Changing a nanobody against a Fusarium NmrA-like protein

The surface covered by the binder was a patch of helix, strand and adjoining loops on an NmrA-like domain-containing protein from Fusarium. The binder was a nanobody of 115 residues. All structures and binding effects described here were predicted by computation, and none was measured at the bench.

Target sequence, possibly one domain of the protein: MKLVIGGSTGYLGAEVVRQALSHPLITSVVALARRETHIPKGIDTQIAQSKFKSLTCSGFKDYPQDVRSEISDADACIWLIAITPARSST

Starting nanobody: QVQLQESGGGLVQAGGSLRLSCAVSGITVSKYVSYWYRQAPGKQRELVAIIILEEFIVYADSAKGRFTISRDNTKNTVYLQMDNLKPEDTAVYYCNAQKLIAFYWGQGTQVTVSS

Folding the sequences together gives this model.
Amino acid sequence: MKLVIGGSTGYLGAEVVRQALSHPLITSVVALARRETHIPKGIDTQIAQSKFKSLTCSGFKDYPQDVRSEISDADACIWLIAITPARSST
Amino acid sequence: QVQLQESGGGLVQAGGSLRLSCAVSGITVSKYVSYWYRQAPGKQRELVAIIILEEFIVYADSAKGRFTISRDNTKNTVYLQMDNLKPEDTAVYYCNAQKLIAFYWGQGTQVTVSS
């Protein structure tokens, strides 16, 4: 199973990547963020290198061709970039 | 027309349980990644749980061991079982379904946990 994970450099994104890399059914993980996503701690480096790819993208509406290609053949996309203005004064 | 409708919220004492339901129409929910989020007053909306193609489930640390996400594909419904509830779980709970660029939110259901 191939996953694309958007918002992968946040705390929750890193945890989703870690759980995906540890899962036997997940054979490929593409982390998509504005900056490089590093292999989470607690993951065997050789296993992560065989499953893991980090792509960078500056926007969340128009994707470069390499990003669109990865999305197009993914079994699921997990978007953790749900942007809701959470507060005004807090 | 796609509609996600949460239900099952309410007032419950600490240590109690609630089961949230998200009834989905207009899409086949099993073809989507399903999420539960929550938002407490004055806080950012935070992830609670994800179910991906039934074979892969993720929980936020705050939910692990107490909350269970599940899906009934014959009823096109997503559930969140919440056990051992704490006052800190007080929030509006939202379901969300996403496939590629398509995503849909429910209206939310209030959960209030009294001490």

Residues are numbered sequentially along each chain, without an antibody numbering scheme. At the start, the binder's CDR2 loop lay against the target's helix around Gln19, while Tyr35 in CDR1 and Gln98 in CDR3 met the target strand carrying Ile78 and Trp79. Each trial was built on the best design so far, called the working design, and compared with it.

1. E55Y/F56Y/I57A scored below the starting design. In CDR2, Phe56 had rested against target Leu3, Gln19, Ala20 and His23, whereas tyrosine touched only His23 and Ile26. Position 55 also lost its backbone hydrogen bond to target His23. The hydroxyl of Tyr56 may have suited this largely nonpolar site poorly, although the three changes were not separated.

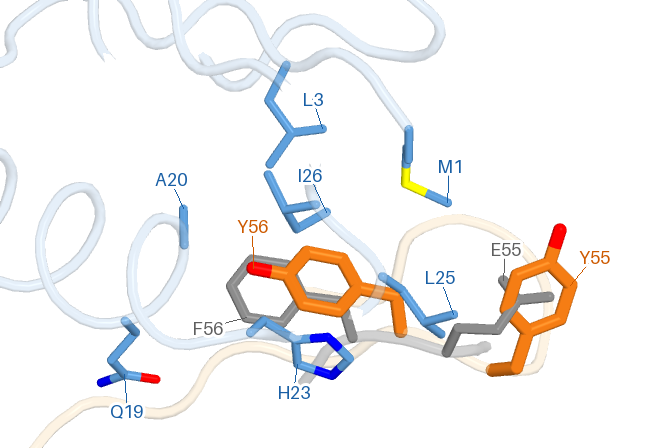
F56Y and E55Y are shown near target Leu3, Gln19, Ala20 and His23, with old side chains gray, new ones orange and target residues blue. Only one of the repeated predictions is pictured each time, with dashes for its possible hydrogen bonds; some don't hold up in repeat predictions, and the text doesn't count them.

2. With V33E/Y59R, predicted affinity was lower. In CDR1, Val33 had only grazed the target strand, and glutamate pressed against its Ala76 and Cys77. Arg59 in CDR2 gained a backbone hydrogen bond to target Gln19, but binder Gln98 lost its packing on target Trp79. Placing a carboxylate against nonpolar residues may have cost more than the new contacts returned.

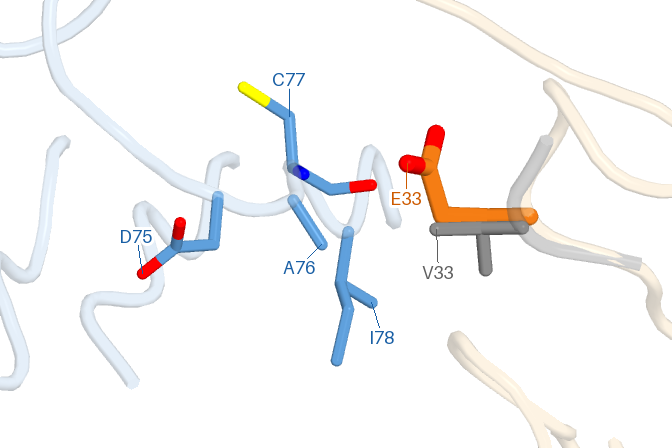
V33E is shown beside target Ala76, Cys77 and Ile78.

3. Y35Q/I52T/Y59F also scored below the working design. No reliable binding arrangement emerged, so the new contacts were unknown. Binder Tyr35 and Ile52 had both covered target Ile78, and Tyr35 had hydrogen-bonded to the backbone of target Trp79. Smaller, polar replacements plausibly weakened that nonpolar contact.

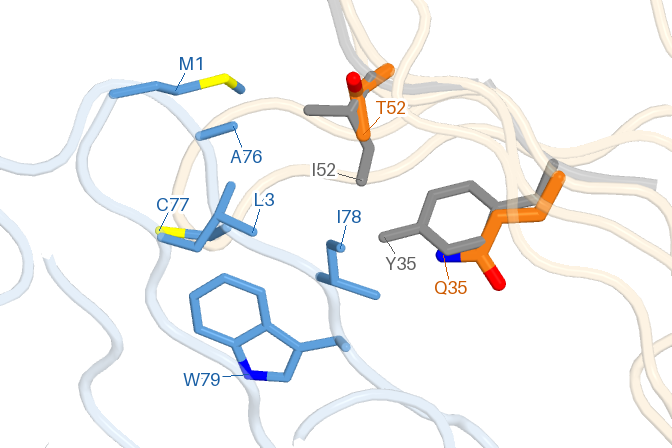
Y35Q and I52T are shown with target Leu3, Ile78 and Trp79.

4. I52L/L100K raised the predicted affinity and became the working design. Leucine, branched farther from the backbone than isoleucine, moved the contact of position 52 from target Ile78 to Leu3. In CDR3, Leu100 had hardly reached the target, whereas lysine hydrogen-bonded to the backbone of target Ser72, lay against Cys77 and made a main-chain hydrogen bond to Trp79. Binder Val33 and Phe56 gained packing on target Ile78 and Val16, respectively. Either change could have supplied the benefit.

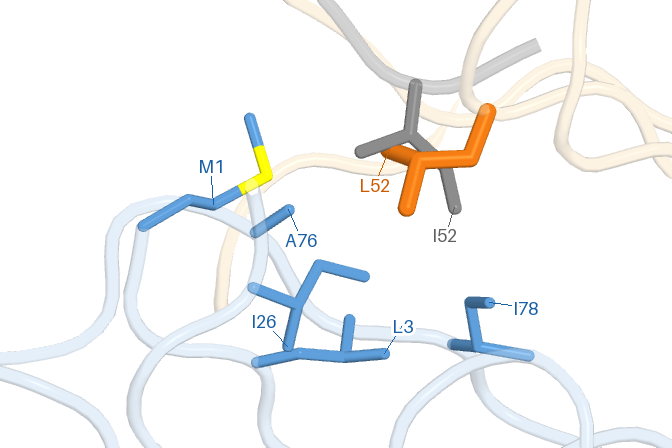
I52L is shown near target Leu3 and Ile78.

5. I101L scored above the working design and was carried forward. Isoleucine at this CDR3 position had packed against target Ile71 alone, while leucine also reached Tyr63 and Trp79. Binder Ile50 and Leu52 picked up contact with target Ile78. Because the two side chains have the same size and similar hydrophobicity, the gain probably came from a better fit of shape.

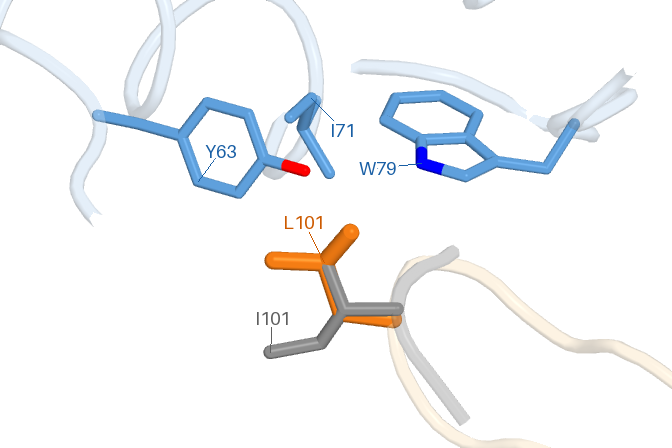
I101L is shown among target Tyr63, Ile71 and Trp79.

6. Predicted affinity was much lower with F103V. The CDR3 phenylalanine had lain against target Trp79 and Ile83, but valine kept no lasting contact, and some CDR2 packing was lost too. Valine is also nonpolar, so the result suggested that this site needed the reach and broad face of the ring.

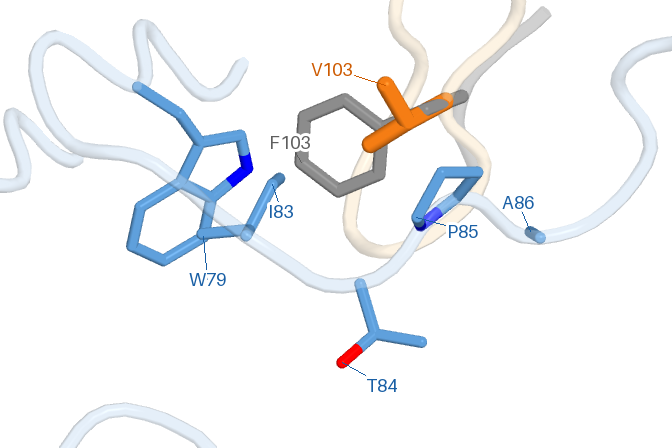
F103V is shown beside target Trp79 and Ile83.

7. F56L/Q98E/F103H scored far below the working design. Phe56 had by now occupied a pocket of target Leu3, Val16, Gln19, Ala20, Ile26 and Ile78, of which leucine retained only Ala20. His103 merely brushed target Trp79. Glu98 hydrogen-bonded to and packed against that tryptophan, but left target Cys77. The loss of both phenylalanines was the likeliest cause.

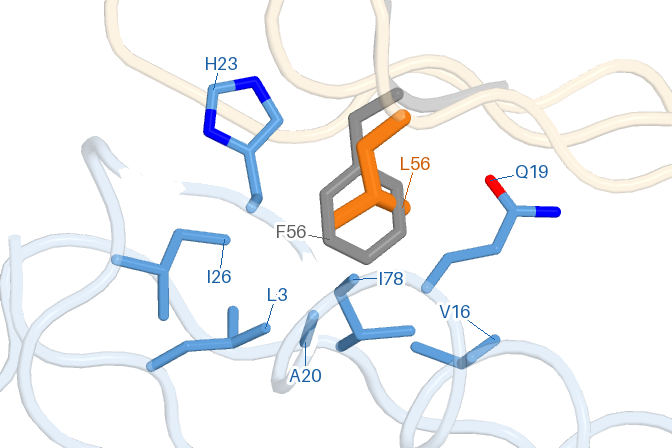
F56L is shown with target Leu3, Val16, Ala20, Ile26 and Ile78.

8. F56G alone made the predicted affinity much lower. Glycine left the same pocket unfilled and scarcely touched target His23, while binder Leu52 lost contact with target Leu3. This single change marked Phe56 as an anchor, probably because its ring buried nonpolar surface on both the helix and the strands. Glycine may also have loosened the loop.

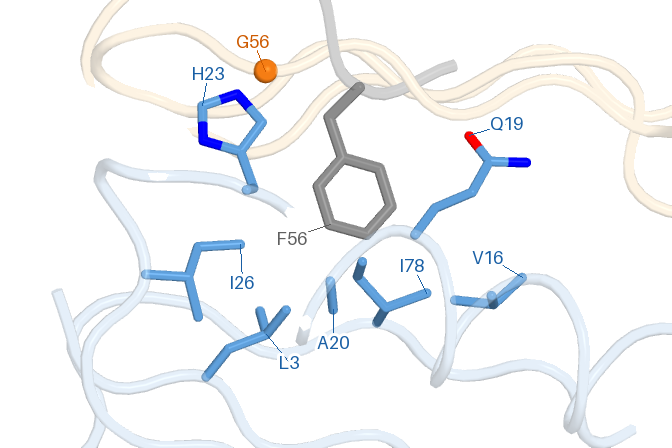
F56G is shown with target Leu3, Val16, Gln19, Ala20 and His23.

9. The combination I57R/Y59F/Q98I scored below the working design. In CDR2, Arg57 kept the backbone hydrogen bond to target Gln19, and position 59 remained at the margin. The clearest difference was in CDR3, where Gln98 had packed on target Cys77 and hydrogen-bonded to the backbone of Trp79. Isoleucine touched Trp79, but its side chain could not form that bond, which may explain the decline.

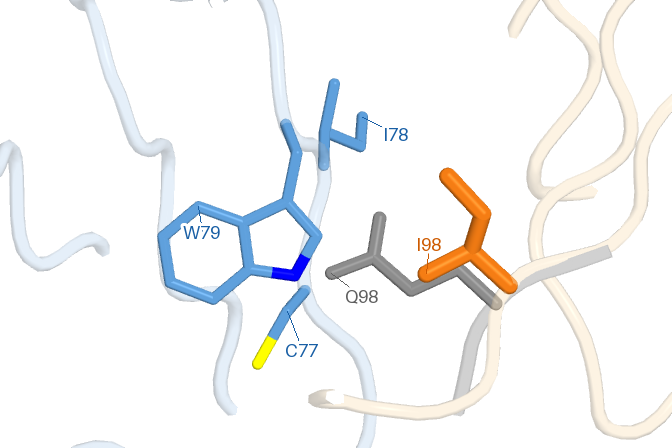
Q98I is shown beside target Cys77, Ile78 and Trp79.

10. V58L lowered the predicted affinity. Valine in CDR2 had fitted against target Leu12, Glu15 and Val16, and leucine kept the latter two but lost Leu12. The compact side chain apparently sat better against the start of the helix, so extra nonpolar bulk was no advantage.

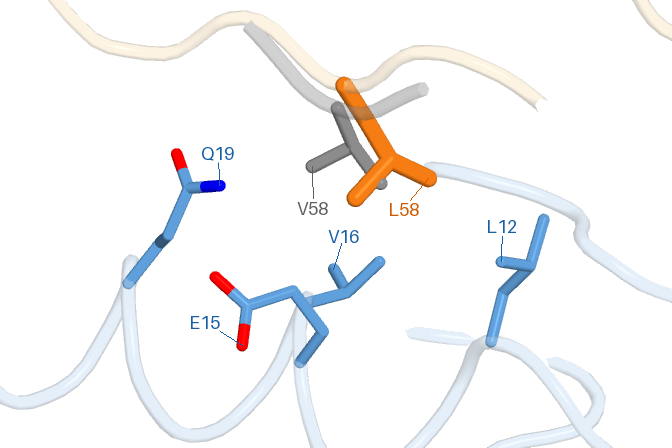
V58L is shown near target Leu12, Glu15 and Val16.

11. E54P/I57T scored about level with the working design and was not adopted. Neither glutamate nor proline at CDR2 position 54 held a contact with the target. Thr57 preserved the hydrogen bond to target Gln19, as was reasonable for a bond made by the main chain. Binder Phe56 lost contact with target Ile78 without an evident penalty.

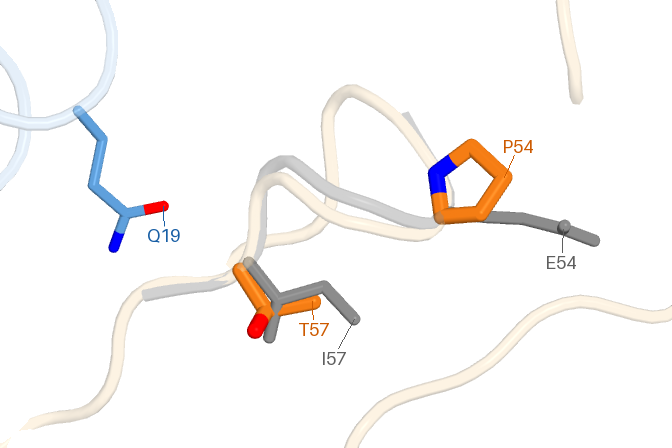
I57T and E54P are shown with target Gln19.

12. For L52M/I57L/V58L, predicted affinity was far lower. Methionine kept the contacts of Leu52 with target Leu3 and Ile78, but Leu57 lost the backbone hydrogen bond to target Gln19, and Leu58 again missed target Leu12. Binder Phe56 also drew away from target Leu3. V58L had been unfavorable alone, and the added changes may have disturbed the seating of CDR2 further.

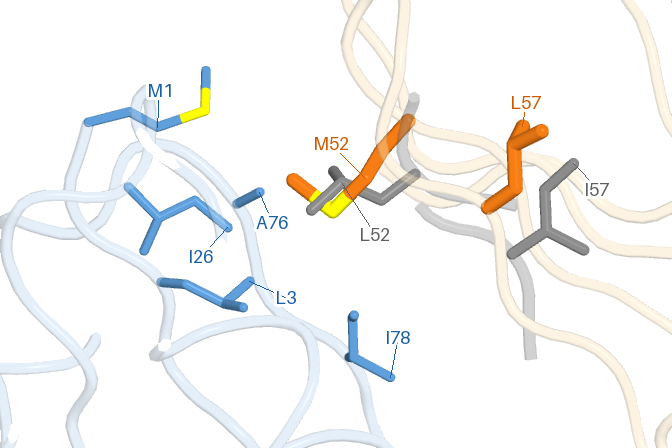
L52M and I57L are shown with target Leu3, Ile26 and Ile78.

13. F56Q/I57E/Y59F scored far below the working design. The complex could not be modelled with confidence, leaving no new contacts to interpret. Exchanging the Phe56 ring for a polar amide was probably damaging, given the glycine result, but the other changes may have contributed.

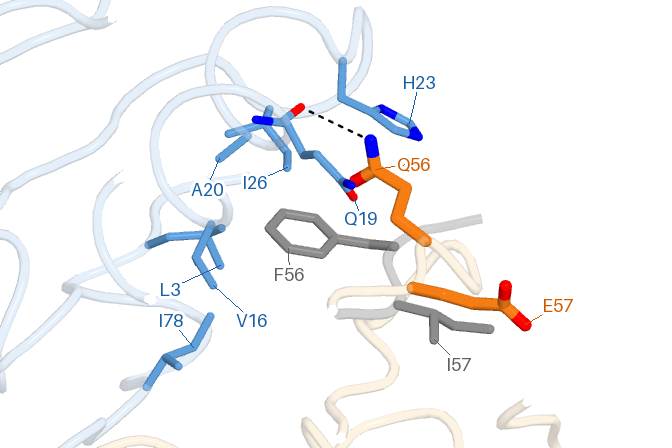
F56Q and I57E are shown with target Leu3, Val16, Gln19 and Ala20.

14. L101H gave a much lower predicted affinity. Leucine had nestled among target Tyr63, Ile71 and Trp79, whereas histidine only skimmed the first two. Nearby, binder Gln98 lost both its packing on target Cys77 and its hydrogen bond to the Trp79 backbone. A flat, polar ring seemed to fit this hydrophobic site badly enough to unsettle the neighboring part of CDR3.

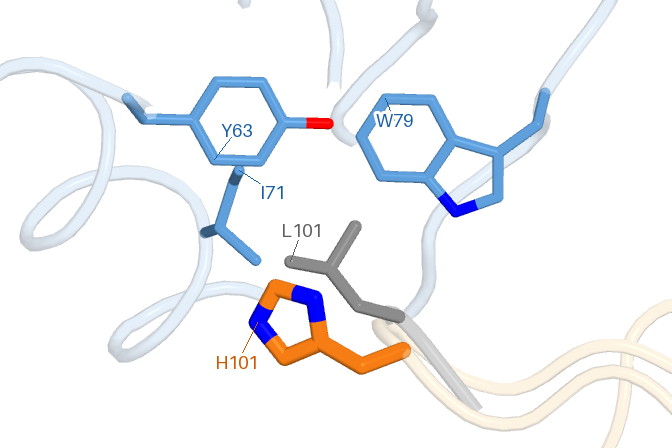
L101H is shown among target Tyr63, Ile71 and Trp79.

15. V29S/E54P/E55D scored above the working design and replaced it. Position 29 in CDR1 and position 54 in CDR2 had no stable target contact before or after. Glu55 had only grazed target Gln19 and His23, while the shorter aspartate packed against His23 and hydrogen-bonded to it. That was the most visible explanation, although indirect effects of serine or proline on loop shape could not be excluded.

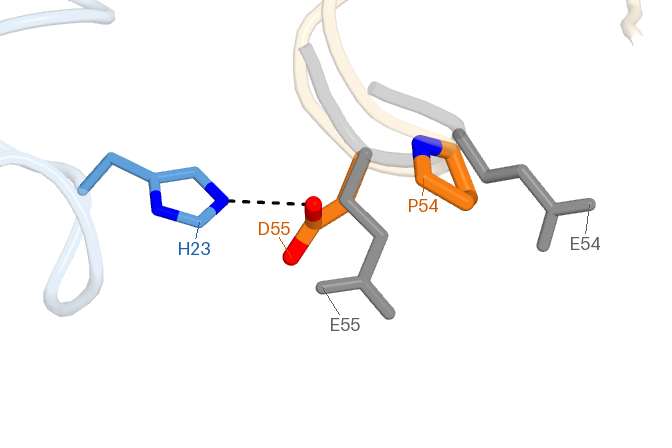
E55D and E54P are shown with target His23.

16. Predicted affinity was essentially unchanged by I57T/K100L, which was not retained. Thr57 again kept the backbone bond to target Gln19. Leu100 gave up lysine's hydrogen bond to the backbone of target Ser72 and instead lay against Ala74, Ala76 and Cys77. Nonpolar packing apparently could substitute for that bond, hinting that I52L had mattered in trial 4.

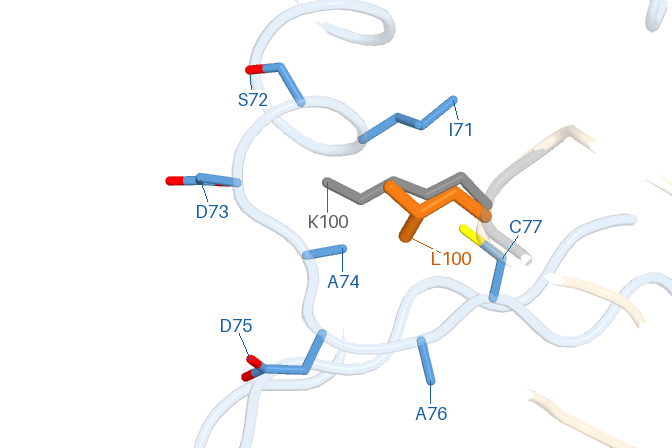
K100L is shown near target Ser72, Ala74, Ala76 and Cys77.

17. V33I/K100H/Y104L scored far below the working design. Ile33 extended the contact of valine from target Ile78 to Ala76 and Cys77. His100, however, made neither lysine's hydrogen bond nor leucine's close packing, and Leu104 in CDR3 lost the contact of tyrosine with target Ser88. Either loss, or crowding at position 33, could have been responsible.

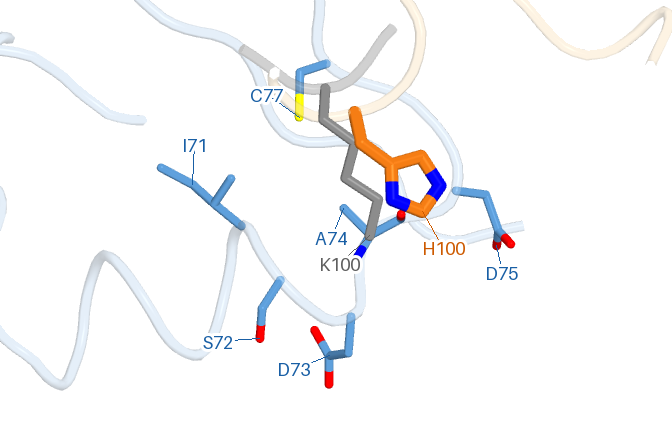
K100H is shown near target Ser72, Ala74 and Cys77.

18. With L52I/F103V, predicted affinity was much lower. Restoring isoleucine moved position 52 from target Leu3 back to Ile78, and Val103 again failed to reach target Trp79 and Ile83. Since F103V had caused a large drop alone, this trial revealed little about position 52.

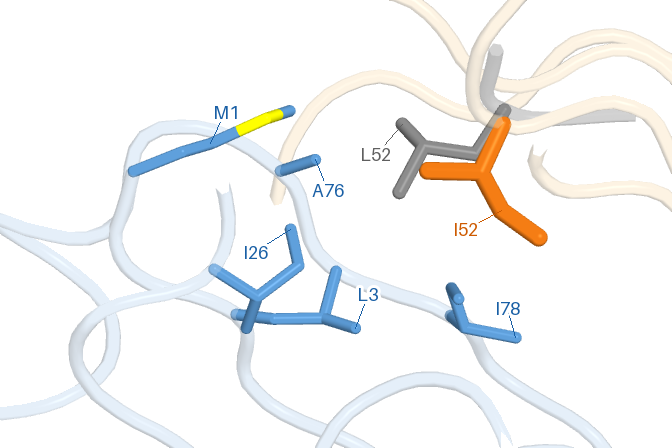
L52I is shown near target Leu3 and Ile78.

19. L53F/L101T scored below the working design. In CDR2, Leu53 had touched target His23, and phenylalanine spread onto Met1, Leu25 and Ile26 as well, although binder Leu52 lost target Leu3. The small, polar Thr101 made only glancing contact with target Ile71 and Trp79. Poor filling of that site probably outweighed any benefit from Phe53, which was never tried alone.

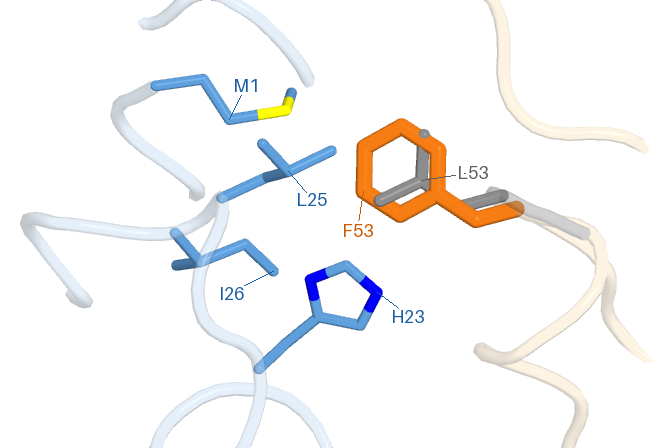
L53F is shown beside target Met1, His23, Leu25 and Ile26.

The best design overall came from trial 15 and carried V29S/I52L/E54P/E55D/L100K/I101L. It scored far above the starting nanobody, and its interface was modelled with confidence.

Final nanobody: QVQLQESGGGLVQAGGSLRLSCAVSGITSSKYVSYWYRQAPGKQRELVAIILLPDFIVYADSAKGRFTISRDNTKNTVYLQMDNLKPEDTAVYYCNAQKKLAFYWGQGTQVTVSS

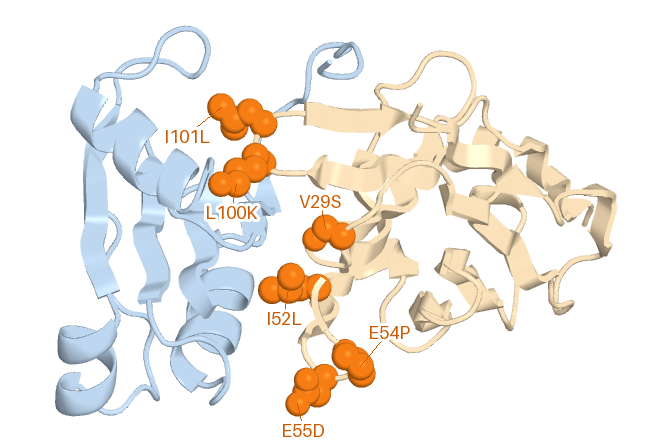
The whole final complex is shown with the target pale blue, the binder pale orange and side chains that differ from the start as orange spheres.

The predictions favored a binder that filled the target's nonpolar sites with closely fitting side chains. Single changes gave the firmest evidence, supporting phenylalanine at binder position 56 between the helix and strands, leucine at 101 against target Tyr63, Ile71 and Trp79, phenylalanine at 103 against target Trp79 and Ile83, and compact valine at 58 near target Leu12.

Combined changes gave more tentative support to binder Leu52 against target Leu3, Asp55 hydrogen-bonded to target His23, and Tyr35 and Gln98 bonded to the backbone of target Trp79. Binder position 100 accepted lysine or leucine, position 57 isoleucine or threonine, and position 54 glutamate or proline. The predictions argued against smaller or more polar side chains at 56, 101 and 103, and against lengthening 58. Added contacts elsewhere did not rescue any design that gave up one of these close fits.